# Fitting a minibinder to a phage connector protein

The surface in question is a mostly helical face of a phage gp6-like head-tail connector protein, where a hydrophobic patch lies beside a cluster of charged side chains. A 93-residue minibinder covers it with its first two helices.

Target: MALLDDVKRRLGVFYSDPQKDNDIQSMIDGATAYFKGAGWDISTPDPLALEAVVLYCKMAQSTDPAQLVNHPVLISFITQGRASNVEIQPDNTD

Starting binder: SLSEEEIANILLFAARYLVRLKKKVIRKKKKLKKDKKKIKELDKIVDEAEDVFDKAFDDYVEFVKDLKNKEKEKEILKKKNRLKELYEKALSI

A model of the two together, with the target as the first chain:
């Protein structure tokens, strides 16, 4: 539920509309399934997961989402997400 | 003039700065506990960074639609650099 509100905000949706909410939730579900199929199980809120879902949703709304699938940014997020699901901590200290 | 691949890589670096920034802010807020002024400053930095990235993505979509759009090429680079600045600003807080 909190993910829906965050994604709505990032998509510029600042109003309440059950049909729009359902459409956005469907895109979130599609993103989650796509990431799980790629080996990344997003289960809790974290910055990487939110940014990946937002990007997926933005791509789904774009002119031709088929041309934007496999985009390097999305692949990078999935790769980082898979690494985060293992024991590695890439954010050590700056 | 940059190729489509080079522009996609610039967007990639912008996205990396955004995620690094948000992760760093989460860690800093744990350390700051009750320093409400600094926490508010960090929140504003994250809000701006999200907005900057969302606009960079919009510029990228327009660049993809029109490969001769040199203005969007420059705007994406500017926004990537702004995200780097915001990340560095968050580090200093």

Binder helix 1 rests on target V73 and F77, while helix 2 reaches the charges of target R10 and K58. All structures and binding effects here are computed, and none has been tested experimentally. Each trial starts from the best design so far, and its mutations are kept only if predicted binding improves.

## Trial 1: E50H and Y60S

Carrying E50H and Y60S, the binder is predicted to bind far worse than the starting design. Binder E50 forms salt bridges with target R9 and R10, and binder Y60 hydrogen-bonds to target H71. The replacements give up charge and reach, but the variant cannot be placed reliably, so its contacts are unknown.

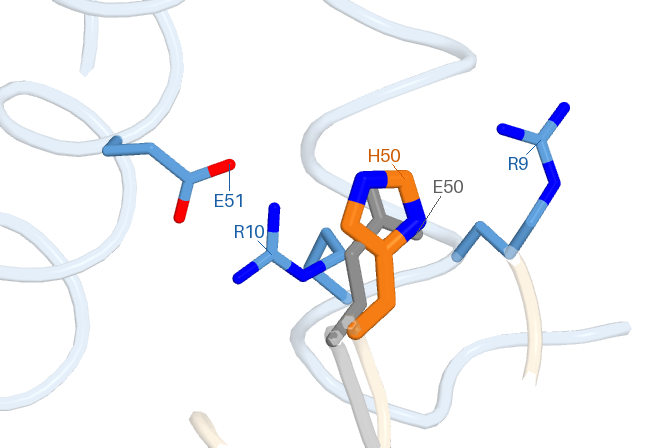
E50H beside target R9, R10 and E51, with the old side chain gray, the new one orange and target residues blue. Throughout, dashed lines are the polar contacts of just the one model drawn; some don't hold up in repeat predictions, and the text doesn't count them.

## Trial 2: A8R, K22R and E50F

Modelled with the target, the A8R, K22R and E50F variant seems a much weaker binder. It finds no convincing position. Arginine may crowd target P72 and V73, which binder A8 only grazes, and phenylalanine cannot replace the salt bridges of E50.

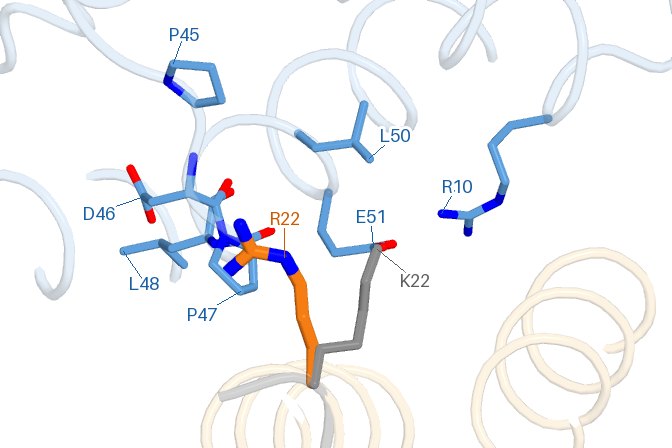
K22R, overlaid on the earlier pose, near target R10, P47 and E51.

## Trial 3: A15L, K22R and D54G

Introduced together, A15L, K22R and D54G produce a large predicted loss in binding. The new arrangement is uncertain. Leucine adds bulk where binder A15 meets target F77, while glycine removes salt bridges to target R10 and K58 and may loosen helix 2.

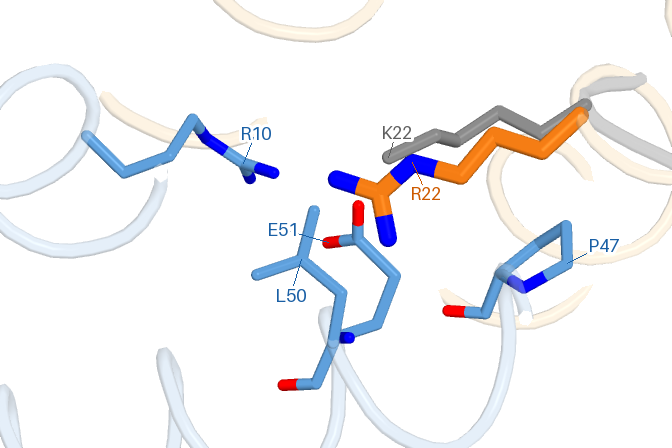
K22R, superimposed on the earlier pose, beside target R10, P47, L50 and E51.

## Trial 4: K24M, E50A and F57A

The bottom line on K24M, E50A and F57A is improved predicted binding. Binder position 50 loses its salt bridges but also escapes the like charge of target E51. A57 keeps the contact with target K58 while releasing L55 and M59, and binder position 24 has no steady contact either way.

The binder shifts, giving up some helix 1 packing, but A8 now rests on target P72 and V73, and binder N9 hydrogen-bonds to target S76. The smaller side chains may permit this reseating. All three mutations are carried forward.

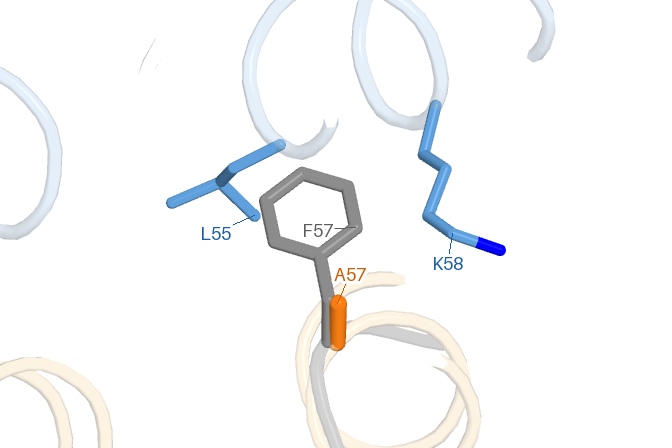
F57A near target L55 and K58, with the old binder laid onto the new pose.

## Trial 5: K22R and Y60G

In the model, K22R with Y60G seems to hurt badly. Glycine deletes the ring that lies against target H71 and V73, a plausible cost, although no dependable complex emerges to confirm it.

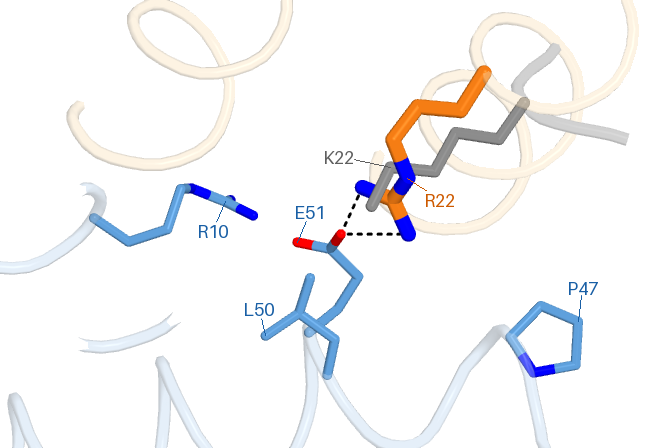
K22R with target R10, P47, L50 and E51.

## Trial 6: A8L, L12H and V64Y

A8L, L12H and V64Y appear highly detrimental to predicted binding. The variant's placement is unresolved. Histidine brings polarity where binder L12 covers target S76, F77 and Q80, and the other mutations may crowd target H71 through V73.

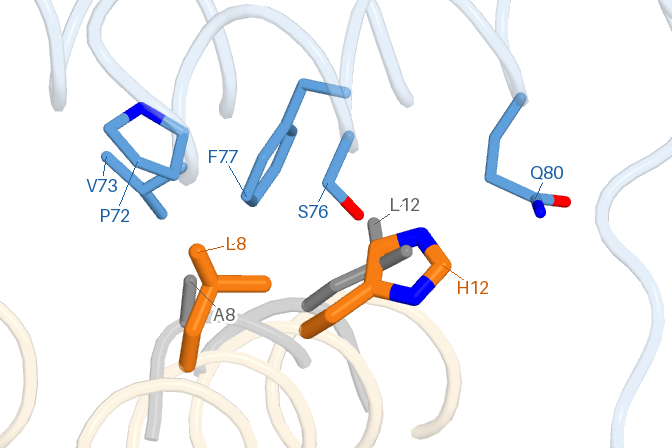
L12H and A8L beside target P72, V73, S76, F77 and Q80.

## Trial 7: K22Y and D58E

With K22Y and D58E, the binder is expected to fall far behind the best design so far. No clear binding mode remains. Tyrosine cannot reproduce the salt bridge from binder K22 to target E51, and the longer glutamate may misalign the one to target K58.

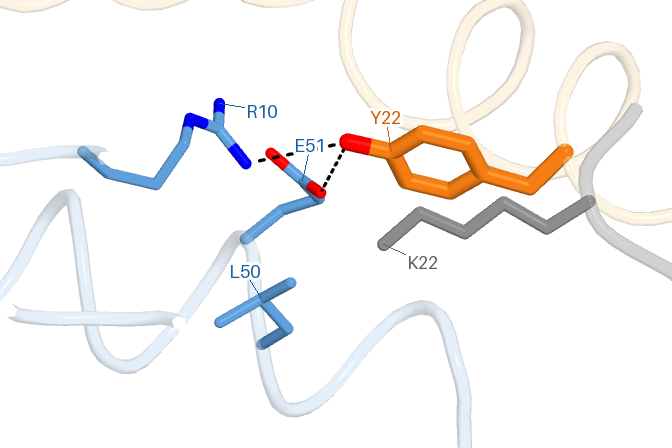
K22Y near target R10, L50 and E51.

## Trial 8: K22G, D58E and K80L

The K22G, D58E and K80L variant is modelled as a much weaker binder. Its position is again uncertain. Binder K80 has no steady target contact, so suspicion falls on the lost charge at position 22 or the repeated D58E.

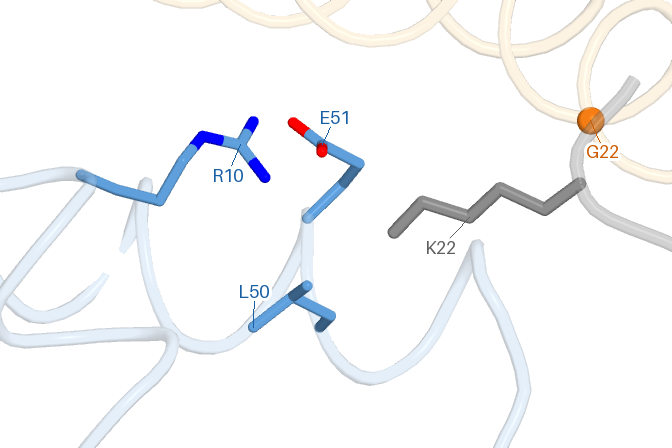
K22G near target R10, L50 and E51.

## Trial 9: F13H and K65R

Added to the best design so far, F13H and K65R produce a loss in computed binding. Histidine drops the contact with target D91, and binder F53 leaves target F77. Position 65 only brushes target S62 with either side chain, making lost packing the likelier cause.

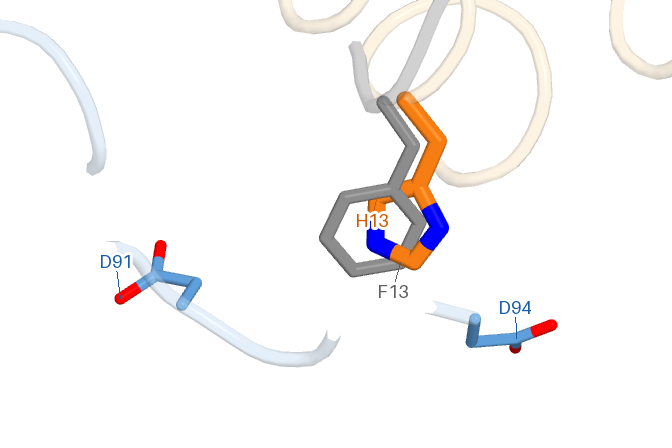
F13H with target D91 and D94.

## Trial 10: K22R and F53N

For K22R and F53N, the prediction is much poorer binding. Arginine preserves the salt bridge to target E51. Asparagine hydrogen-bonds to that same glutamate but abandons target F77. Packing by binder L18, K23 and D54 also recedes, and D54 approaches the like charge of target E51, costs that probably outweigh the new bond.

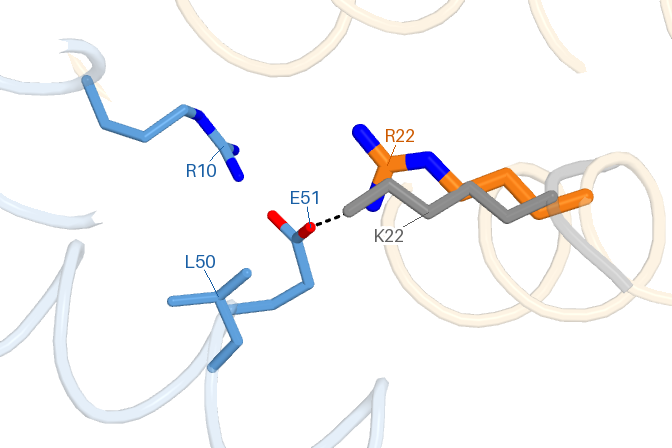
K22R beside target R10, L50 and E51.

## Trial 11: A8V, L12M and V61D

A8V, L12M and V61D seem to hurt modelled binding severely. No trustworthy complex results. Aspartate puts a charge where binder V61 lies against target K58 and M59, and even valine may be too large at position 8.

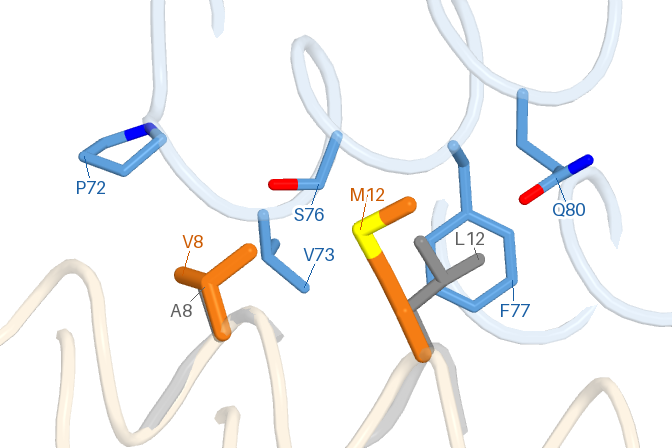
L12M and A8V, overlaid on the earlier pose, near target P72, V73, S76, F77 and Q80.

## Trial 12: R16Y, A50Y and A57L

R16Y, A50Y and A57L appear strongly detrimental to predicted binding. The old side chains touch target I88, R10 (lightly) and K58, respectively, but the binder shifts and none of the new ones holds a steady contact. The extra bulk may disturb its seating.

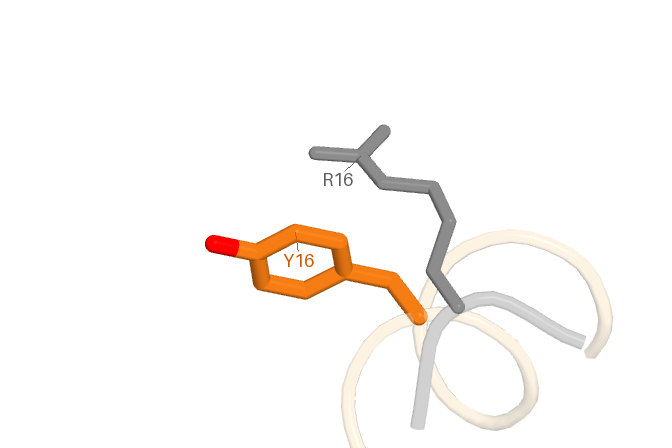
R16Y, with the old binder laid onto the new pose and no target residue close enough to draw.

## Trial 13: F53I and A57Y

Carrying F53I and A57Y, the binder is predicted to bind better than the best design so far. Where A57 reaches only target K58, tyrosine also packs against target V54 and L55 and hydrogen-bonds to E51. Binder I53 withdraws from target F77 and only skims R10 and E51, perhaps making room for a ring that suits this partly greasy, partly polar spot. Both mutations are carried forward.

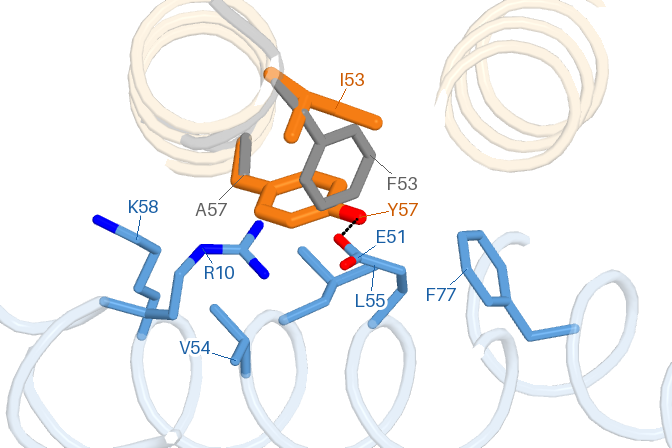
A57Y and F53I among target R10, E51, V54, L55, K58 and F77.

## Trial 14: A15L, K23E and D35S

Modelled in complex, the A15L, K23E and D35S variant looks far weaker. It has no reliable placement. Binder K23 and D35 make little or no contact, whereas A15 sits against target E51 and F77, so crowding by leucine is a reasonable guess.

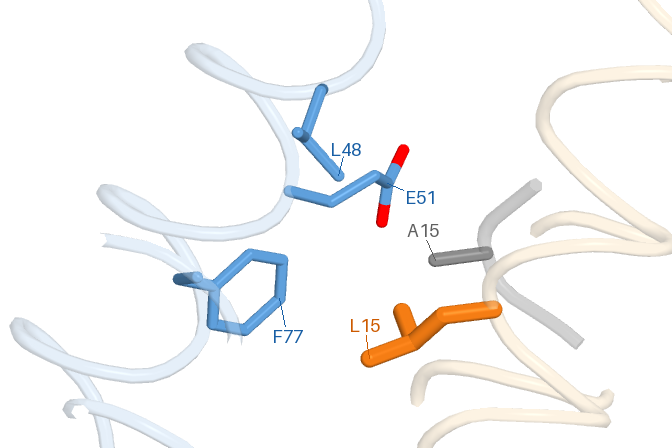
A15L beside target L48, E51 and F77.

## Trial 15: E5Y, F13R and Y57L

Together, E5Y, F13R and Y57L produce a large loss in predicted binding. Binder positions 5 and 13 stay peripheral. Leucine retains packing on target V54, L55 and K58 but cannot hydrogen-bond to E51. The binder shifts and its K22 loses the salt bridge to that glutamate, suggesting that polar partners matter here.

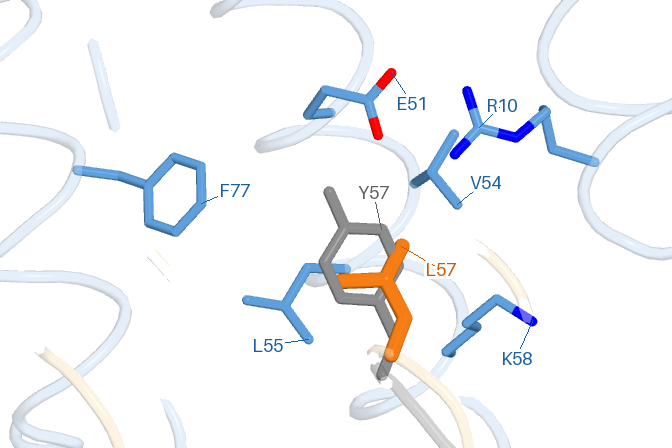
Y57L among target R10, E51, V54, L55, K58 and F77.

## Trial 16: A15N, R16Y and R27Y

A15N, R16Y and R27Y appear very harmful to computed binding. Asparagine keeps target F77 but loses E51, binder Y16 lets go of target Q80 and V86, and position 27 stays out of contact. Binder A8 and N9 lose their contacts too, suggesting a disturbance along helix 1.

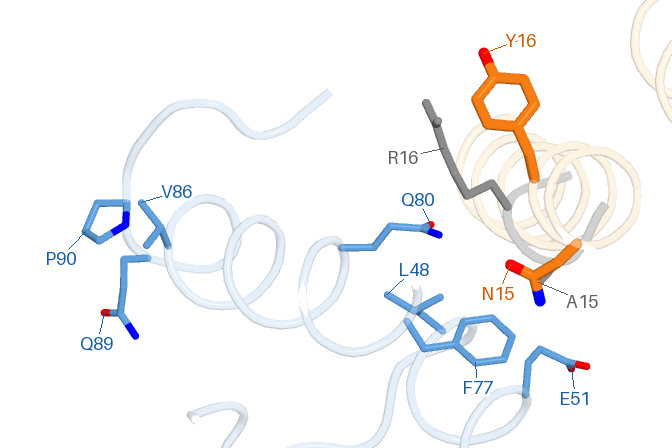
A15N and R16Y near target E51, F77, Q80 and V86.

## What this target wants

The overall best design comes from trial 13. It carries K24M, E50A, F53I and F57Y relative to the start and is predicted to bind far better, with a confidently modelled interface.

Final binder: SLSEEEIANILLFAARYLVRLKKMVIRKKKKLKKDKKKIKELDKIVDEAADVIDKAYDDYVEFVKDLKNKEKEKEILKKKNRLKELYEKALSI

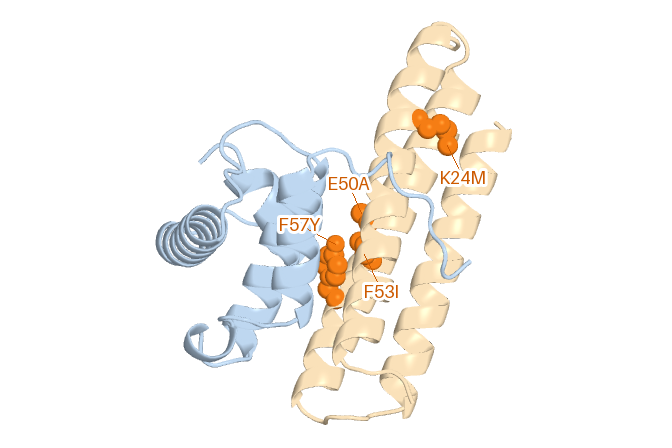
The final complex, with the target pale blue, the binder pale orange and side chains that differ from the start as orange spheres.

Because mutations always come in groups here, preferences at single positions are inferences. On binder helix 1, the predictions favor small alanines at 8 and 15, facing target P72, V73 and F77, among hydrophobic L11, L12, L18 and V19 on the binder. N9 supplies a hydrogen bond to target S76, the long R16 reaches target Q80 and V86, and K22 pairs with target E51.

On binder helix 2, they favor a tyrosine at 57 that both packs and hydrogen-bonds, accompanied by isoleucine at 53 and alanine at 50. Acidic D54 and D58 meet target R10 and K58, respectively. Binder Y60 and V64 cover target H71, and nonpolar V61 rests on target K58 and M59.

The predictions argue against combinations that add bulk at binder positions 8, 15 or 50, replace L12, R16 or K22, put leucine at 57, or strip the ring from Y60.